Student: The target is a HEPN domain-containing protein from Thermococci.

Target sequence: MVNLDELKVNAQEYLEDADYLYNKGHYNSALNLYFKALVAICDYIILRDTGKLPRNHTERFRILEEKYPDIYDIVDFHFNNYRKAYLMRATKEWVEVLKNDVHNLYSQL

Starting binder: DDDDDDDAFSSFFSRREQREKVRQHIRAFRLLLRAARENGASPEYRAFLRRFLLYIIRIARRAGSRRLVAIARRILRDLDAQ

Modelled complex:
């Protein structure tokens, strides 16, 4: 089972790698790693505060909506766009919004 | 008169932080909209811009800023009128 330290390390590594890819203009790849960072951050917060990890995205969203509605707003917006990015390439502009949101969340851990 | 819609237990960010994030996103939105007007935008990208603006309105409401809500809603009305 992943613990708090592992989740934080995973988030940090995903962010560092995502930033590197973003700066190279590899926006689809950066997008995927920013999402992995976002999930790790959310699971860190949920595990820290509830003692349990979400089993899937649906459970994660439900817990966030109940306990951290401002985080839920962030996750809901970006995951809906992520599903649509399957149908189109990620733009620099969208990835930049995601980058800023994920970094803002990470800085509060 | 800032008291009752401050749900500090259920919010990860302070209201000051939430409002600053809203301002940051409005600035980003205006840059994205300018680029879309100058370079053209697919229907999918225009739909993204609208979703981003609706997101900005949601977080402005959560931040308790009537001023930022009004700014974002005006931008949305202008976008929908085109």
């Amino acid at each position: 089972m992943v613990n708090l330290d592992e989740l934080k390390v995973n988030a940090q590594e995903y962010l560092e790698d995502a930033d590197y890819l973003y700066n190279k203009g590899h926006y689809n790849s950066a997008l995927n790693l920013y999402f992995k960072a976002l999930v790790a951050i959310c699971d860190y917060i949920i595990l820290r505060d509830t003692g349990k990890l979400p089993r899937n995205h649906t459970e994660r969203f439900r817990i966030l909506e109940e306990k951290y509605p401002d985080i839920y707003d962030i996750v809901d917006f970006h995951f809906n766009n992520y599903r649509k990015a399957y149908l189109m390439r990620a733009t620099k502009e969208w990835v930049e919004v995601l980058k800023n949101d994920v970094h803002n969340l990470y800085s509060q851990l | 008169d800032d008291d009752d819609d401050d749900d500090a237990f259920s919010s990860f960010f302070s209201r000051r932080e939430q409002r600053e994030k809203v301002r940051q996103h409005i600035r980003a939105f205006r840059l994205l909209l300018r680029a879309a007007r100058e370079n053209g935008a697919s229907p999918e990208y225009r739909a993204f811009l609208r979703r981003f603006l609706l997101y900005i309105i949601r977080i402005a409401r959560r931040a308790g800023s009537r001023r930022l809500v009004a700014i974002a809603r005006r931008i949305l009305r202008d976008l929908d009128a085109q």

All structures and binding outcomes here are computed, not measured.

What happens with F13L, I59V and R62E in the binder?

Tutor: The starting design, our reference, has no reliable placement on the target, so its contacts are unknown. This variant is predicted to diminish binding. It also lacks a dependable pose, and no single substitution can be blamed.

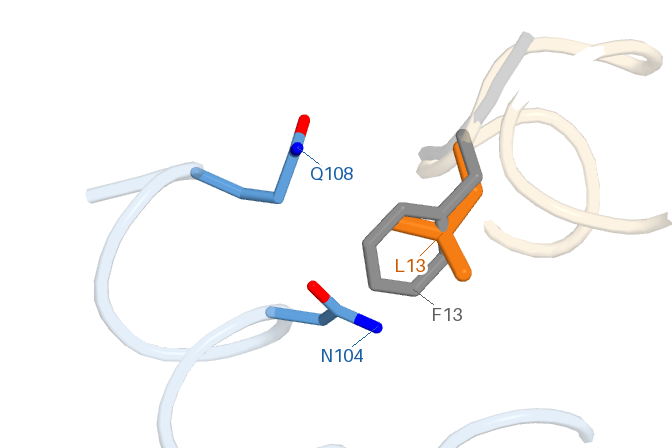
F13L near target Asn104 and Gln108, with the old binder overlaid on the new pose (old side chain gray, new orange, target residues blue). The close-ups each come from a single predicted structure, whose polar contacts are dashed; the text follows the consensus of the predictions, so the two can differ.

Student: What about Y55E, in the binder's second helix?

Tutor: Tyr55 has no assignable partners, and replacing it is predicted to be damaging. Losing an aromatic surface might matter, but the pose remains uncertain.

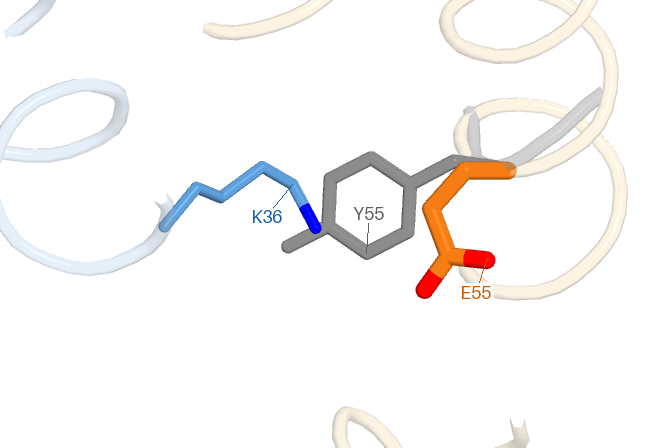
Y55E near target Lys36, with the old binder overlaid on the new pose.

Student: And F12L, in the loop before the first helix?

Tutor: What Phe12 touches is likewise unclear. The smaller leucine is predicted to diminish binding, with no trustworthy contacts to explain why.

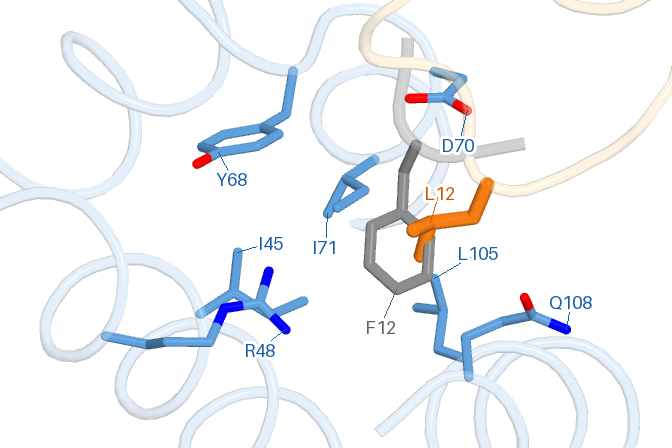
F12L beside target Ile45, Tyr68, Ile71 and Leu105.

Student: How does S10E fare in that loop?

Tutor: Ser10 has no known partner, and the added negative charge is predicted to be tolerated. Placement stays unresolved, and the reference is unchanged.

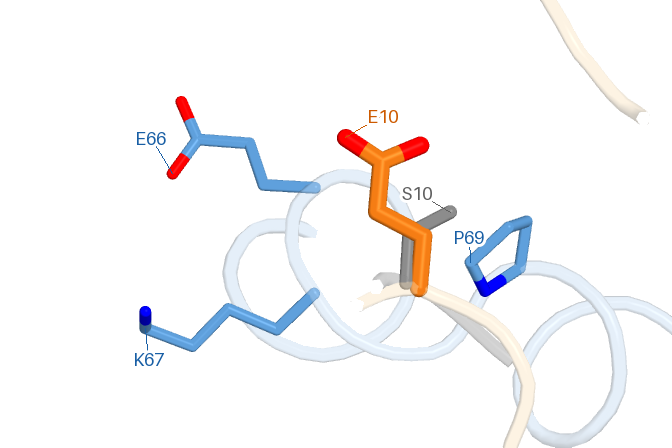
S10E near target Glu66, Lys67 and Pro69.

Student: Suppose S10K, F12L and Y55R come together?

Tutor: Changing these three unplaced residues is predicted to be damaging. No convincing interface emerges, so the starting design remains the reference.

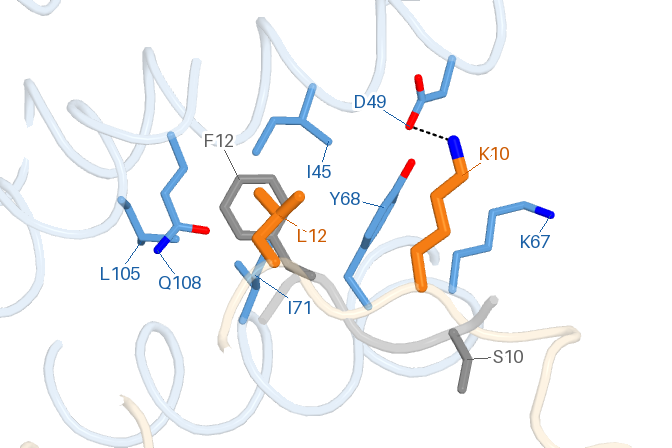
F12L and S10K near target Ile45, Lys67, Tyr68 and Leu105.

Student: What does L31R do in the first helix?

Tutor: Leu31 has no defined contacts. The substitution is predicted to boost binding greatly. The binder now adopts a credible pose, with its Arg31 forming a salt bridge to target Glu96. Pairing opposite charges, which leucine cannot do, probably helps orient the helix. This variant becomes the reference.

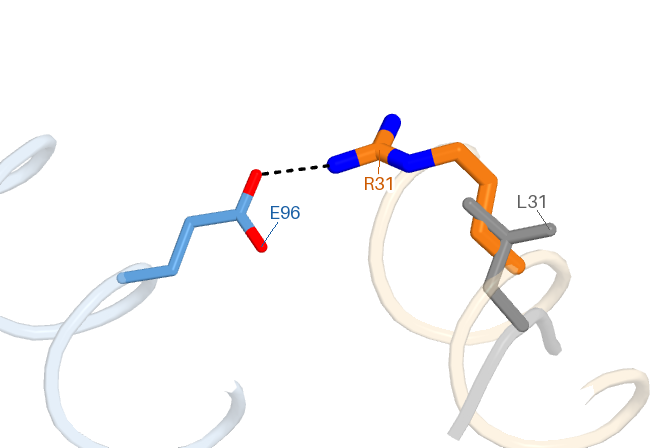
L31R beside target Glu96.

Student: What about adding L32R, F52Y and I59V?

Tutor: Binder Leu32 rests against target Glu93, Phe52 against Phe77 and Val97, and Ile59 against Asp73. The combination is predicted to be damaging. Tyr52 keeps the same partners, but the shorter Val59 has no steady contact. Arg32 hydrogen-bonds to the Glu93 backbone and pairs with Glu96, while binder Arg31 loses its bridge and Gln24 its bond to target Asn104. The arginines may compete, though no substitution is isolated.

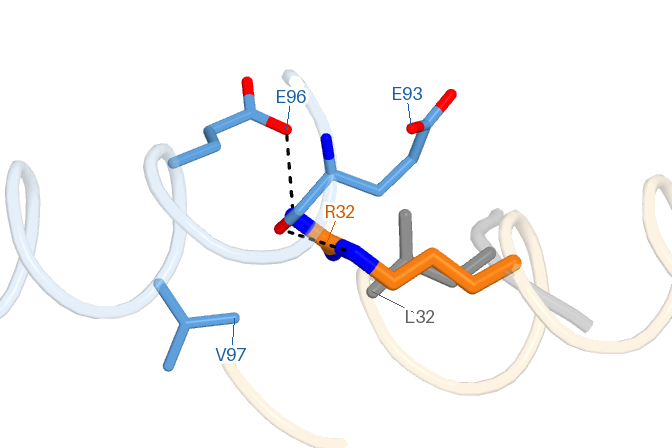
L32R beside target Glu93, Glu96 and Val97.

Student: And Q18R, in the first helix?

Tutor: Gln18 hydrogen-bonds to target Asp70. Arginine is predicted to diminish binding, even though it forms a salt bridge there and binder Phe13 gains packing against target Asp70 and Ile74. The contacts do not explain the decline.

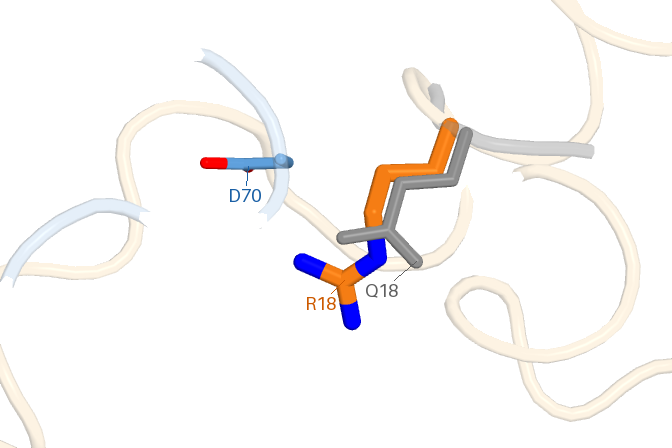
Q18R beside target Asp70.

Student: What follows from E44P, in the second helix?

Tutor: Glu44 lies against target Met88, and the substitution is predicted to be damaging. Proline keeps that contact, while binder Arg62 stops packing against target Asp73. Proline's constrained backbone might subtly alter the helix.

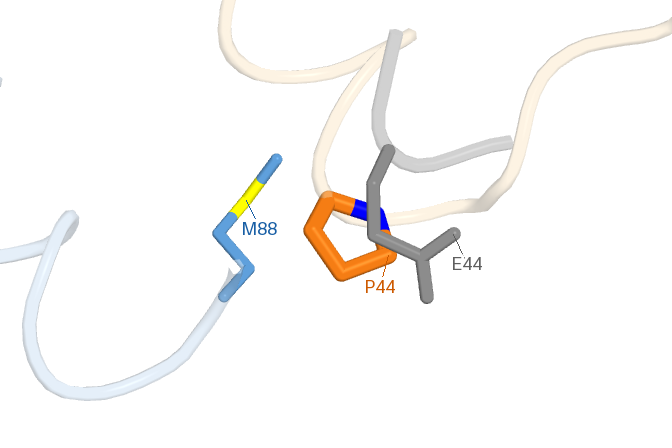
E44P beside target Met88.

Student: How about S10M?

Tutor: Ser10 only grazes target Lys67 and Pro69. Methionine is predicted to diminish binding. It brushes those residues and Tyr68, so perhaps its hydrophobic side chain finds too little shelter. The reference still carries only L31R.

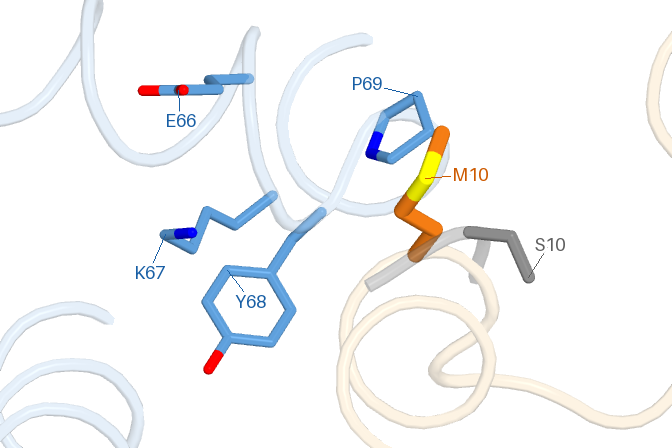
S10M near target Lys67, Tyr68 and Pro69.

Student: What happens with F48M, in the second helix?

Tutor: Phe48 sits against target Asn81 and Trp94. This substitution is predicted to be advantageous. Met48 contacts target Met88 and Trp94, and its flexible chain may fit more easily than a rigid ring. Elsewhere, binder Phe13 and Gln24 gain packing, while Glu44, Tyr45 and Arg51 give up contacts. F48M joins the reference.

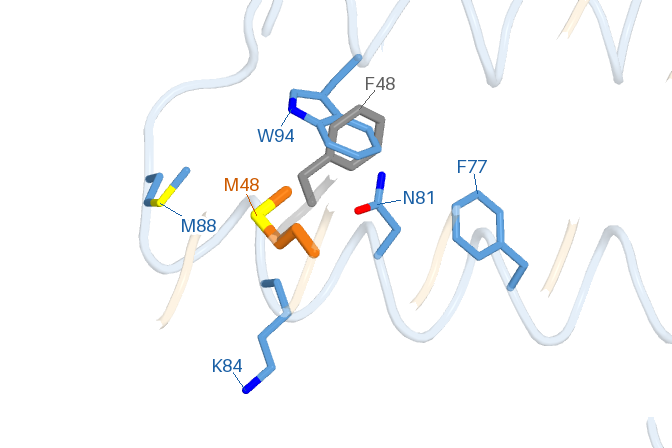
F48M among target Asn81, Met88 and Trp94.

Student: And F52R, a turn further along?

Tutor: Phe52 nestles among target Phe77, Trp94 and Val97. Arginine is predicted to be severely damaging. It retains Phe77 and forms a salt bridge with target Asp101, but the pose shifts, and binder Phe12 and Phe13 lose contacts. A charge probably suits this hydrophobic patch poorly.

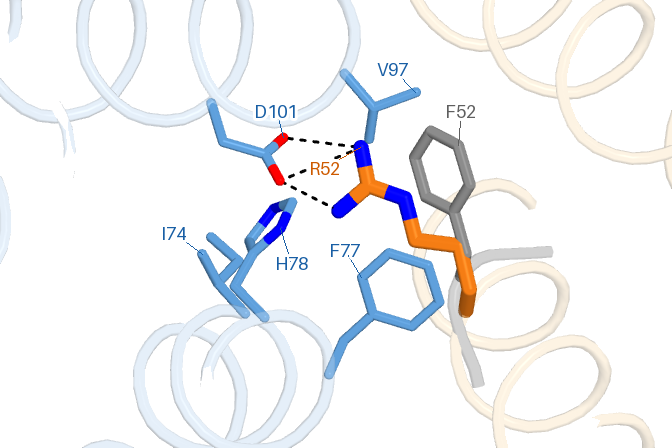
F52R near target Phe77, Val97 and Asp101, with the old binder overlaid on the new pose.

Student: What does R62I do in the same helix?

Tutor: Arg62 lies along target Pro69 and Asp70 and makes a salt bridge with Asp73. The change is predicted to diminish binding sharply. Isoleucine touches only Asp70, suggesting that this acidic patch favors arginine's reach and positive charge.

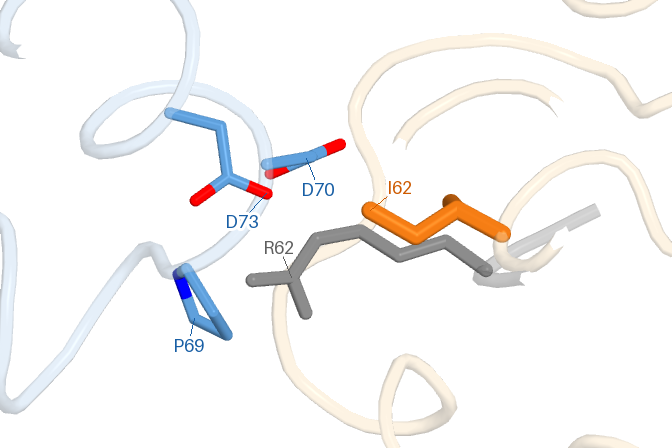
R62I beside target Pro69, Asp70 and Asp73.

Student: How do E17Q, M48Q and F52L fare together?

Tutor: Glu17, in the first helix, hydrogen-bonds to target Gln108. Met48 touches target Met88 and Trp94, and Phe52 occupies the hydrophobic patch. The variant is predicted to boost binding. Gln17 and Leu52 preserve their predecessors' contacts, while Gln48 keeps Trp94 and trades Met88 for a hydrogen bond to target Asn81. Binder Gln24 also gains a bond to target Asn100, and binder His25 meets target Val97. The added hydrogen bonds may help, but credit cannot be divided. All three substitutions enter the reference.

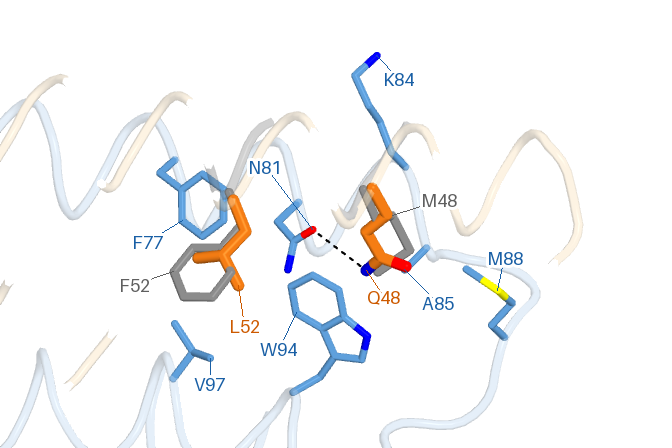
M48Q and F52L among target Phe77, Asn81, Trp94 and Val97.

Student: What about F12N, H25N and R31H?

Tutor: Phe12 is tucked among target Ile45, Tyr68, Ile71, Leu105 and Gln108. His25 touches target Val97 and hydrogen-bonds to Asp101, while Arg31 pairs with target Glu96. Together the substitutions are predicted to be highly damaging, and the binder can no longer be placed reliably. Losing a hydrophobic anchor and a charge pair could explain this, though their separate effects are unknown.

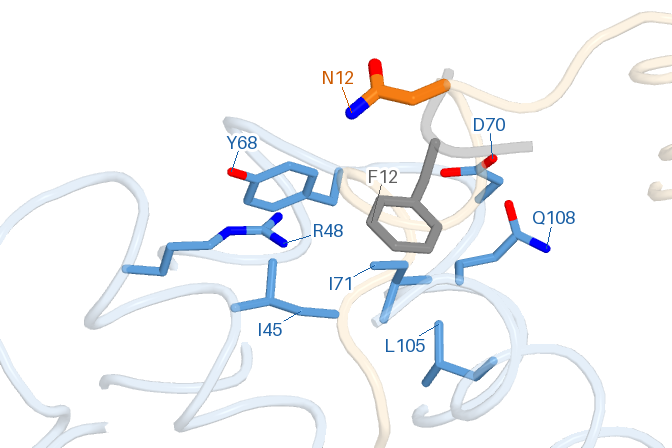
F12N near target Ile45, Tyr68, Ile71 and Leu105, with the variant overlaid on the earlier pose.

Student: And Q48S?

Tutor: Gln48 bonds to target Asn81 and leans on Trp94. Serine is predicted to diminish binding greatly. It keeps Trp94 but loses the Asn81 bond, and binder Gln24 loses its bond to target Asn100. Serine is probably too short. Since methionine serves here without that Asn81 bond, reach may matter as well as hydrogen bonding.

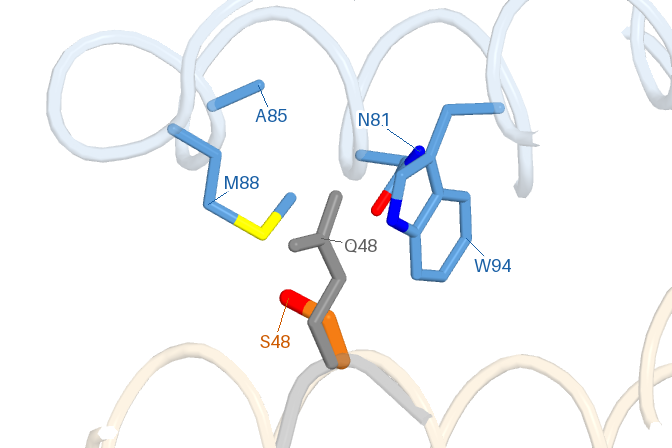
Q48S near target Asn81, Met88 and Trp94.

Student: Which design comes out best overall?

Tutor: The reference carrying E17Q, L31R, F48Q and F52L, which has a confidently modelled interface and is predicted to bind far better than the start.

Final binder: DDDDDDDAFSSFFSRRQQREKVRQHIRAFRRLLRAARENGASPEYRAQLRRLLLYIIRIARRAGSRRLVAIARRILRDLDAQ

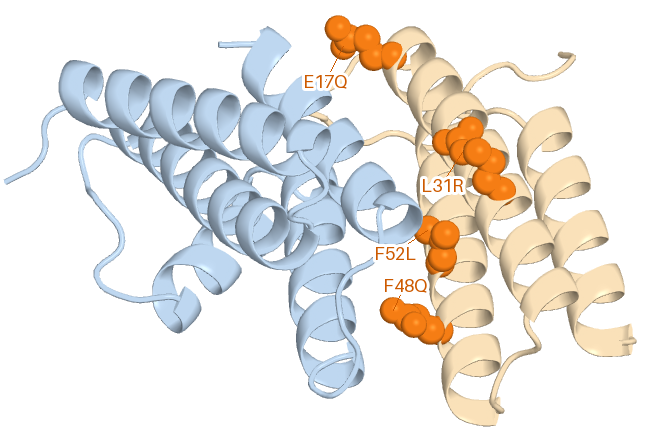
The final complex, with the target pale blue, the binder pale orange and side chains differing from the start as orange spheres.

Student: What does this target want from a binder?

Tutor: The predictions favor arginines at binder positions 31 and 62, facing target Glu96 and Asp73. They favor a hydrophobic residue at 52, against target Phe77, Trp94 and Val97, and a long, flexible, neutral side chain at 48. In the modelled interface, binder Phe12 and Phe13 anchor the loop, Tyr55 covers target Ile74 and Phe77, and binder Gln17, Gln18, Gln24 and His25 supply hydrogen bonds.

The predictions argue against serine at 48, isoleucine at 62, proline at 44 and methionine at 10. They also caution against chasing every salt bridge: arginine forms one at 18 or 52, yet predicted binding falls in both cases.